# An antibody against the helical face of an F420-dependent enzyme

An arginine sat on a helix in the middle of this binding site, with a lysine next door and leucines, a proline and acidic side chains nearby. It belonged to the target, a PPOX class putative F420-dependent enzyme from Chloroflexota. The binder was an antibody Fv.

Target sequence: MSLFNPDALALLQKPFIGRMAVVDFDGYPHSVPVWYMLDGDDLVITSFRDTRKVEYLRANPKGSIVVGGEDEVGIGYLIKGEFTVEDDLDWSWQRKITLLYEDPVTAEAHLAEWSQQPAVLIRLHPRKVVKVY

Starting binder: VH: EVQLQESGPSLVKPSQTLSLTCSVTGDSITSDHWSWIRKFPGNKLEYMGYISYNGETYYHPSLKSRISITRDTSKNQHYLQLSSVTTEDTATYYCANYGMEYWGEGTLVTVSA VL: DIVLTQSPATLSVTPGDSVSLSCRASQSIDKILHWYQQKSHESPRLLIKYASVLQSGIPSRFSGSGSGTDFTLSINSVETEDFGMYFCQQMASLPLTFGGGTKLEIK

This is the structural model for those sequences.
């Protein structure tokens, strides 16, 4: 059973900026803006393999993403859970997510440049969903 | 695994509307952009247009007056309509995702009196 | 529209030969150029993205190079399953366009 009610699903299917929080090596929250996509009951995020958030997740997979709760959206959702990291060797996830946020010409130009670095898919497995205002 | 399958009539008369369905399994059509491509006799490929994850469309300028791409998200299908066809529209029609990693099997449509 | 010119139109080879297929763009497309294989009665199969990025499941005997206007698909030691049509395709500008194809056939 999905943790998301219909209103949450409707919001999460839009290309809002997610705010991802992970735990750094000193125990502080590390918070970054991310592009995300809903994949079944999970949220998926694109990242280069060699970034700080990926290093922190390998040490502590617990974290959260907040979507909405700002400006014109108003209502938002805090999604807590565990992250997993997997390779995106074909760049298929990077392309799918980028196309949600950028027009196709801009997206292809960026993907051509970004394909010079290894990519990963970061998957949030939700455990708790909290409505925020 | 994402799979695409075209369906529709294989024979259409001149001046009529060619109508095709692309059925998508293994992914949601709201997760990608979806394209129509056709291959003419003689191996010439032509990009026809796309429908975006949110239902916005792009059409090749040469087809813009005759083409319509629509979708039904509840059936996970998208559709091609090409009006006022002539024998020059005889081709194998493919649906694909925008990145063209996944193609349908293709369907030959012959326009003949 | 960006025109992609492929040469040669037909390439006749013996299995084991190494070959190169050319694709030239009418204007710079950076490296936003993809290669497809299409065998008889099959759909196109994506081989290479962004001029040189080999796709999962594609044999390592395939490789691509180039940037700007001149691009090459190379097949090292052609195998019998490699015969068929090869198309290049650009995604730098709408409308997306394809080259006219190169037929790789057995000599």
């Amino acid at each position: 059973m999905s943790l998301f009610n219909p209103d949450a699903l409707a919001l999460l299917q839009k290309p809002f900026i997610g705010r991802m929080a992970v735990v750094d090596f000193d125990g502080y929250p590390h918070s970054v803006p991310v592009w995300y996509m809903l994949d079944g009951d999970d949220l998926v995020i694109t990242s280069f393999r060699d970034t700080r958030k990926v290093e922190y997740l390998r040490a502590n997979p617990k974290g959260s993403i907040v979507v909405g709760g700002e400006d014109e959206v108003g209502i938002g959702y805090l999604i807590k859970g565990e992250f997993t990291v997997e390779d995106d060797l074909d760049w298929s996830w990077q392309r799918k997510i980028t196309l949600l946020y950028e027009d196709p010409v801009t997206a292809e130009a960026h993907l051509a440049e970004w394909s010079q670095q290894p990519a990963v898919l970061i998957r949030l497995h939700p455990r708790k969903v909290v409505k925020v205002y | 695994e994402v799979q695409l399958q075209e369906s529709g009539p294989s024979l259409v008369k001149p001046s009529q509307t060619l109508s095709l369905t692309c059925s998508v399994t293994g992914d949601s059509i709201t997760s990608d952009h979806w394209s129509w491509i056709r291959k003419f006799p003689g191996n010439k490929l032509e990009y026809m247009g796309y429908i975006s994850y949110n239902g916005e469309t792009y059409y090749h300028p040469s087809l813009k007056s005759r083409i319509s791409i629509t979708r039904d998200t509840s059936k996970n299908q998208h559709y091609l309509q090409l009006s006022s066809v002539t024998t020059e529209d005889t081709a194998t029609y493919y649906c694909a995702n925008y990145g063209m990693e996944y193609w349908g099997e293709g369907t030959l449509v012959t326009v003949s009196a | 529209d960006i025109v992609l010119t492929q040469s040669p139109a037909t390439l006749s080879v013996t299995p084991g030969d190494s070959v190169s297929l050319s694709c030239r763009a009418s204007q710079s497309i950076d490296k936003i150029l993809h290669w497809y294989q299409q065998k008889s009665h099959e759909s196109p199969r994506l081989l290479i993205k962004y001029a040189s990025v080999l796709q999962s499941g594609i044999p390592s005997r395939f490789s691509g190079s180039g940037s700007g206007t001149d691009f090459t698909l190379s097949i090292n030691s052609v195998e019998t399953e490699d015969f068929g049509m090869y198309f290049c395709q650009q995604m730098a500008s709408l409308p997306l366009t394809f080259g006219g194809g190169t037929k790789l056939e057995i000599k």

Every structure and every effect on binding described here came from computation rather than experiment. Residues are numbered sequentially along each chain, not by an antibody scheme. A script chose the swaps and applied them to the best design so far, called the working design.

At the start, the target's Arg95 and Lys96 formed salt bridges with heavy-chain Glu101 and Asp27, respectively. The heavy chain also covered target Leu99, Leu100 and Pro104, while the light chain reached Asp90 and the helix carrying Glu108.

## The heavy-chain loops around target Leu99

The predicted affinity conferred by heavy-chain His33Tyr exceeded that of the starting design. Histidine had rested against target Leu99, and tyrosine kept that contact while also reaching Pro104. The larger ring probably covered this nonpolar patch more fully, as aromatic rings pack well against proline. This became the working design.

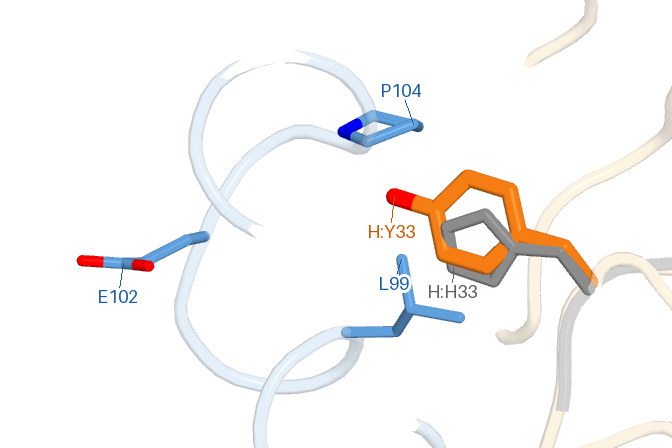
Heavy-chain His33Tyr near target Leu99 and Pro104, with the old side chain gray, the new one orange and target residues blue. The close-ups each come from a single predicted structure, whose polar contacts are dashed; only those that persist from model to model count as bonds in the text.

Swapped into the working design, heavy-chain Ser31Asn and Tyr53Asn boosted predicted binding. Serine had only grazed target Met37 and Lys96, whereas Asn31 settled against Met37. Asn53 still lay against target Leu100, but the hydrogen bond from this position moved from the backbone of Leu100 to that of Leu99. Heavy-chain Asp32 also gained contact with target Lys96. Both swaps were carried forward, their separate contributions unknown.

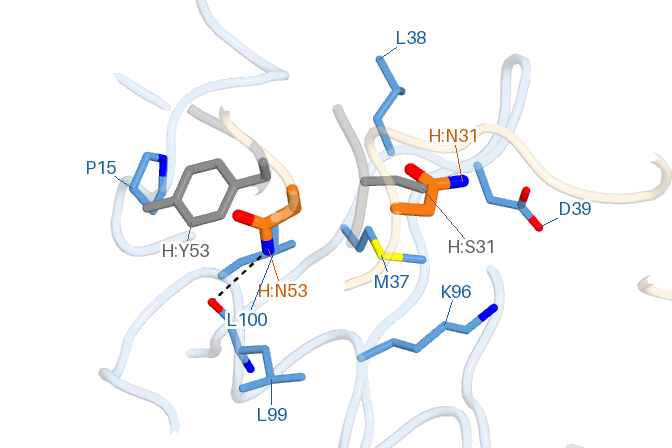
Heavy-chain Ser31Asn and Tyr53Asn with target Met37, Lys96, Leu99 and Leu100.

The next design carried heavy-chain Gly99Ser, and its computed affinity roughly matched the working design's. Glycine had hardly met target Arg95, while serine packed against it and formed a hydrogen bond. That bond may only have repaid the cost of taking polar groups out of water. Glycine stayed.

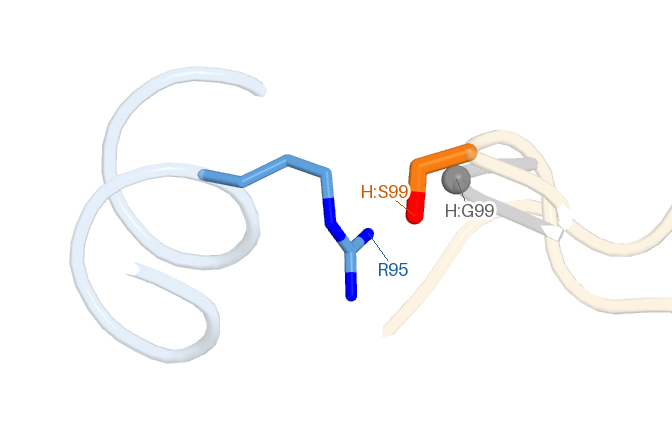
Heavy-chain Gly99Ser beside target Arg95.

Within the binder, heavy-chain Tyr98Lys and light-chain Val53Gln sharply decreased predicted affinity. The tyrosine had lain against target Pro104 and Glu108, and the valine had just brushed Ser115. The new complex could not be modelled with confidence, so there were no reliable contacts to compare. Losing the aromatic ring was a plausible cause, but an unproven one. Neither swap was kept.

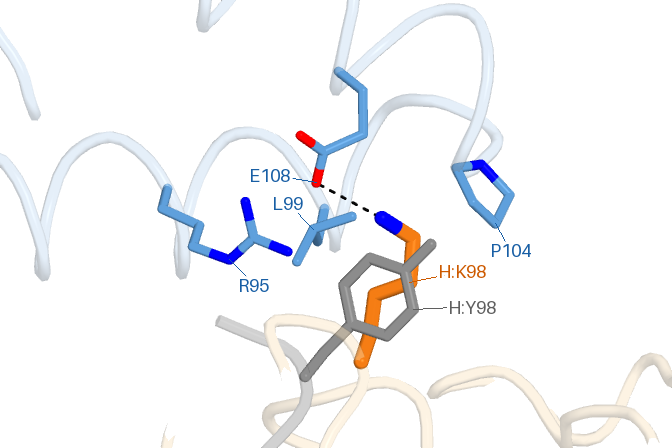
Heavy-chain Tyr98Lys among target Arg95, Leu99, Pro104 and Glu108.

The prediction for heavy-chain Asn31Val with Asp32Glu was much weaker binding. Valine still touched target Met37 and glutamate still touched Lys96, although heavy-chain Asn53 lost its packing against target Leu100. These modest changes did not explain so large a drop, and the pair was discarded.

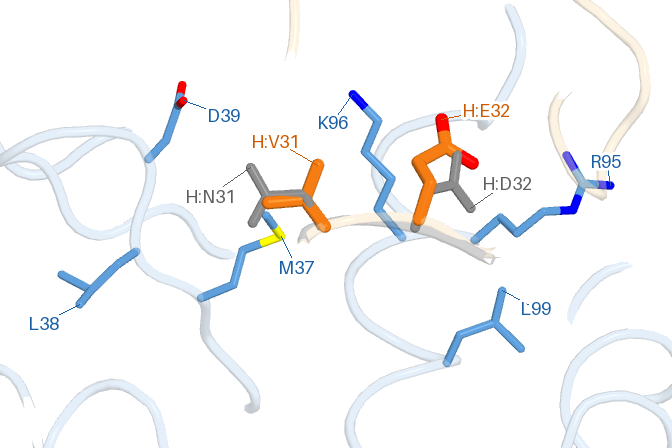
Heavy-chain Asn31Val and Asp32Glu near target Met37, Asp39, Arg95 and Lys96.

## Around target Glu108 and Arg95

The modelled affinity conferred by light-chain Met91Arg surpassed that of the working design. Methionine had leaned on target Glu108 without answering its charge. Arginine preserved the packing and added a salt bridge, the likeliest source of the gain.

Contacts shifted elsewhere too. Heavy-chain Asn31 gained a hydrogen bond to target Asp39, heavy-chain Asp32 formed a salt bridge with target Arg95, and light-chain Lys49 no longer sat close to that arginine's like charge. On the other hand, heavy-chain Asp27 came near the similarly negative target Asp39, and light-chain Ile32 lost contact with target Ala112. Arg91 joined the working design.

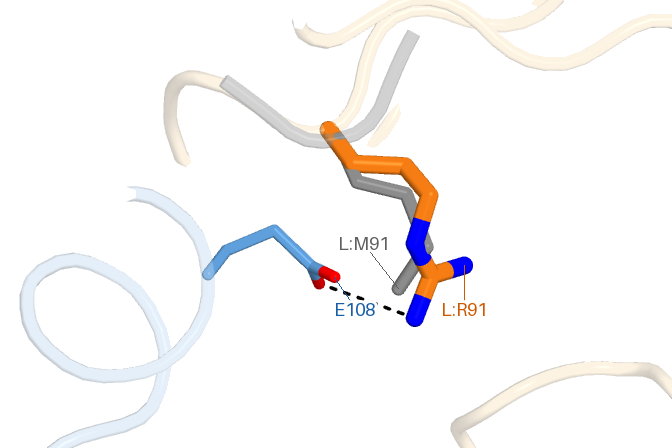
Light-chain Met91Arg beside target Glu108.

Introduced together, heavy-chain Asn31Gly and Gly99Tyr impaired predicted binding. The tyrosine reached target Arg95, Leu99, Glu108 and Leu111, far more than glycine had. However, Gly31 gave up the packing on target Met37 and the hydrogen bond to Asp39, and heavy-chain Asp32 lost its salt bridge to target Arg95. The added packing apparently could not offset these losses, and both swaps were dropped.

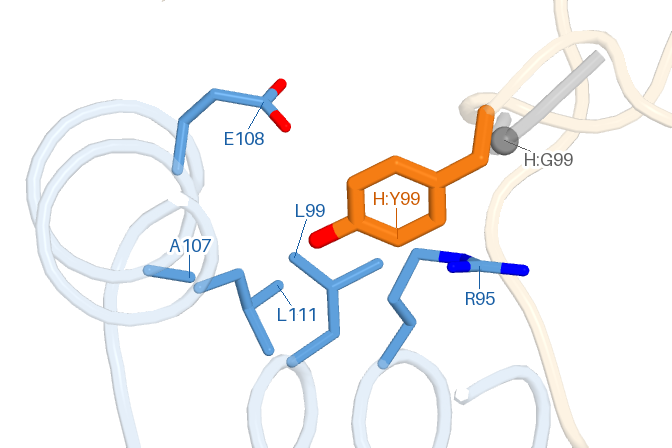
Heavy-chain Gly99Tyr among target Arg95, Leu99, Glu108 and Leu111.

With heavy-chain Gly99Arg alone, computed affinity decreased relative to the working design. The arginine hydrogen-bonded to the backbone of target Ser92 and packed against Arg95 and Lys96, but it placed a positive charge close to Lys96. The heavy-chain Asn31 hydrogen bond and Asp32 salt bridge also disappeared. Repulsion and bulk may both have mattered, and the swap was not kept.

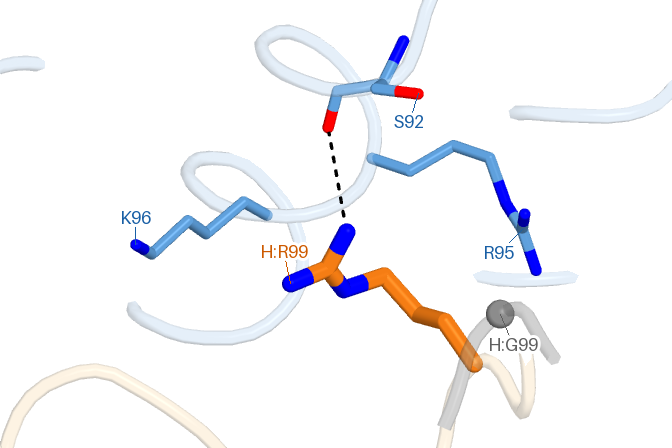
Heavy-chain Gly99Arg with target Ser92, Arg95 and Lys96.

## The target's Asp90 loop and the heavy-chain contacts

In the light chain, Val53Thr left predicted affinity essentially unaltered. Valine sat against target Trp91 in the working design, and the similarly shaped threonine did the same. Trading a methyl for a hydroxyl seemed to matter little here, so valine remained.

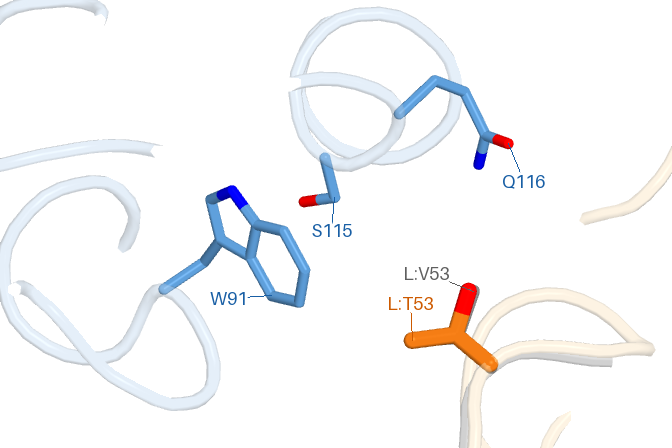
Light-chain Val53Thr near target Trp91, Ser115 and Gln116.

Heavy-chain Tyr33Asp with light-chain Ser56Leu was expected to weaken binding greatly. Aspartate kept only a glancing contact with target Leu99, where tyrosine had covered Leu99 and Pro104. Serine had hydrogen-bonded to target Asp90 through both backbone and side chain, whereas leucine merely rested on Leu89 and Asp90. Light-chain Lys49 and Gln55 also lost hold of target Asp90, as did light-chain Leu94 of target Val105. A charge facing a nonpolar patch and a hydrocarbon facing an acid were both plausible culprits. Neither was retained.

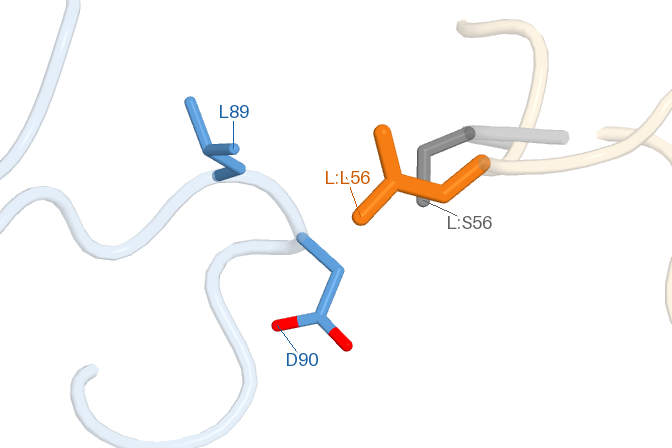
Light-chain Ser56Leu beside target Leu89 and Asp90.

The predicted affinity conferred by heavy-chain Asp32Ile and light-chain Ser56Arg trailed far behind the working design's. Isoleucine stayed against target Lys96 but could not form the salt bridge to Arg95. The new arginine touched target Asp90 without reproducing serine's hydrogen bonds or making a salt bridge, a reminder that opposite charges also need suitable geometry. Light-chain Tyr50 gained a hydrogen bond to target Arg95, while heavy-chain Asn31 lost its bond to target Asp39. The working design stood.

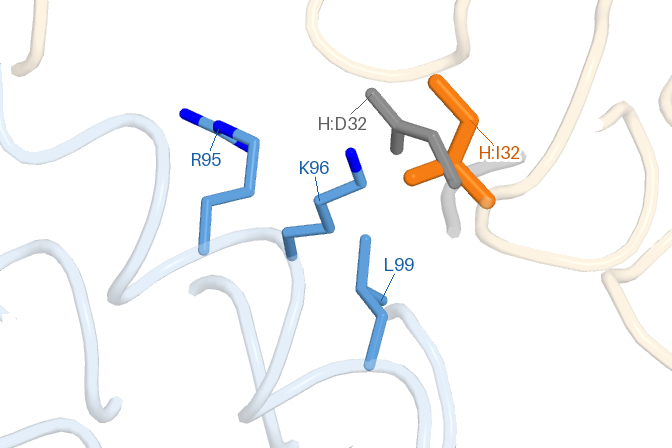
Heavy-chain Asp32Ile with target Arg95, Lys96 and Leu99.

Swapped into the working design, heavy-chain Gly99Gln and light-chain Ser56Asn severely impaired modelled binding. Glutamine added packing on target Arg95 and a hydrogen bond to Glu108. Asparagine, though polar like serine, scarcely reached target Asp90. Heavy-chain Asn31 also lost its bond to target Asp39, and heavy-chain Asp32 its packing on target Lys96. The Asp90 contact may depend on serine's small size, although the glutamine could share the blame. Both were set aside.

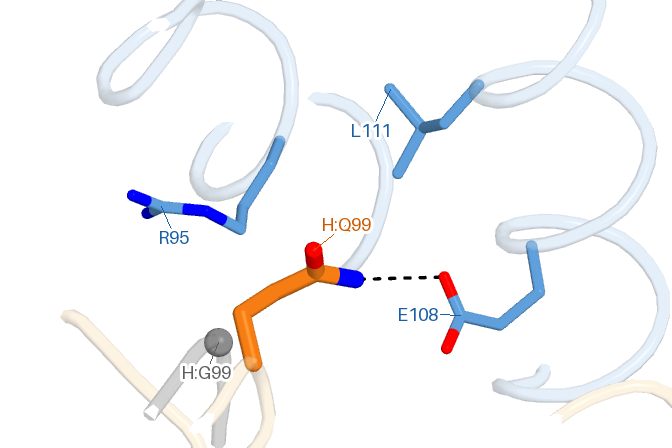
Heavy-chain Gly99Gln near target Arg95, Glu108 and Leu111.

## Across the site, from target Met37 to Glu108

Another design carried heavy-chain Asn31Ser and light-chain Arg91Met, restoring the starting residues, and its computed affinity decreased. Serine lost the snug contact with target Met37 and the bond to Asp39, while methionine touched Glu108 without a salt bridge. The bridge from heavy-chain Asp32 to target Arg95 went too, although heavy-chain Asn53 regained its bond to the target's Leu99 backbone. This agreed with the earlier gains, and Asn31 and Arg91 stayed in the binder.

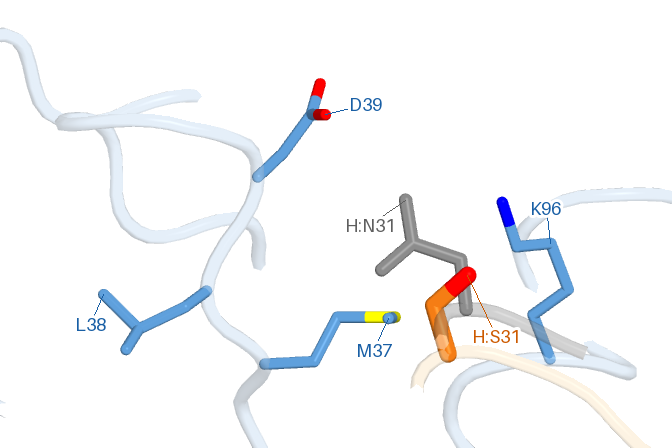
Heavy-chain Asn31Ser with target Met37, Asp39 and Lys96.

Within the heavy chain, Asp32Ala and Tyr50Ala greatly decreased predicted affinity. The aspartate had engaged target Arg95 and Lys96, and the tyrosine had rested on Pro104. Neither alanine made lasting contact with the target, and heavy-chain Asn31 lost its bond to target Asp39. Removing a charge pair and aromatic packing together probably caused the drop, in unknown proportions. Neither swap was adopted.

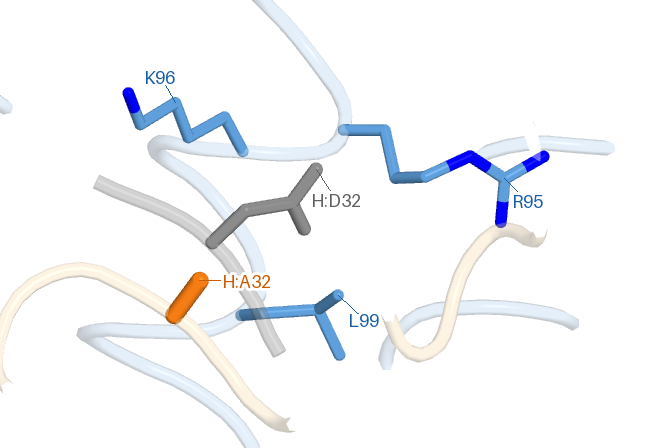
Heavy-chain Asp32Ala near target Arg95, Lys96 and Leu99.

## The whole interface

The best design combined heavy-chain Ser31Asn, His33Tyr and Tyr53Asn with light-chain Met91Arg, and it was predicted to bind far better than the start.

Final binder: VH: EVQLQESGPSLVKPSQTLSLTCSVTGDSITNDYWSWIRKFPGNKLEYMGYISNNGETYYHPSLKSRISITRDTSKNQHYLQLSSVTTEDTATYYCANYGMEYWGEGTLVTVSA VL: DIVLTQSPATLSVTPGDSVSLSCRASQSIDKILHWYQQKSHESPRLLIKYASVLQSGIPSRFSGSGSGTDFTLSINSVETEDFGMYFCQQRASLPLTFGGGTKLEIK

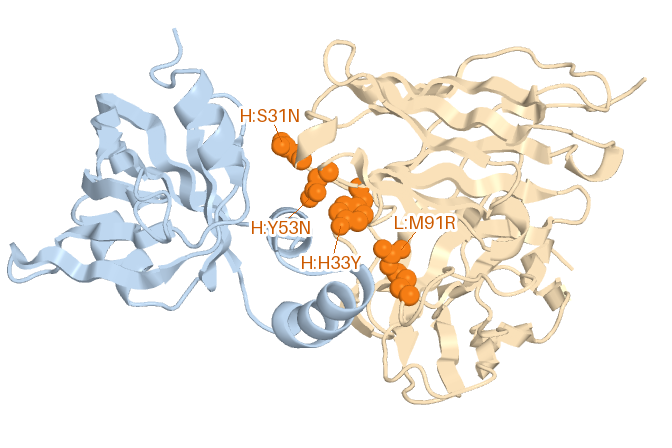
The final complex, with the target pale blue, the binder pale orange and side chains that differ from the start as orange spheres.

The predictions favored aromatic rings over the target's Leu99 and Pro104 patch, supplied by heavy-chain Tyr33, Tyr50 and Tyr98. They also favored complementary charges: light-chain Arg91 for target Glu108, and heavy-chain Asp27, Asp32 and Glu101 for target Arg95 and Lys96. Compact polar residues completed the interface, with heavy-chain Asn31 at target Met37 and Asp39, heavy-chain Asn53 at target Leu100, and light-chain Ser56 at target Asp90. Among these, only the binder's Tyr33 and Arg91 were tested by single swaps, so the rest relied on paired swaps or modelled contacts.

The predictions disfavored designs that removed those rings or replaced heavy-chain Asp32 or light-chain Ser56. Light-chain position 53 accepted valine or threonine. Heavy-chain position 99 was best left small, as glycine or serine: every design with a larger residue there made new contacts, lost established ones and was predicted to bind less well.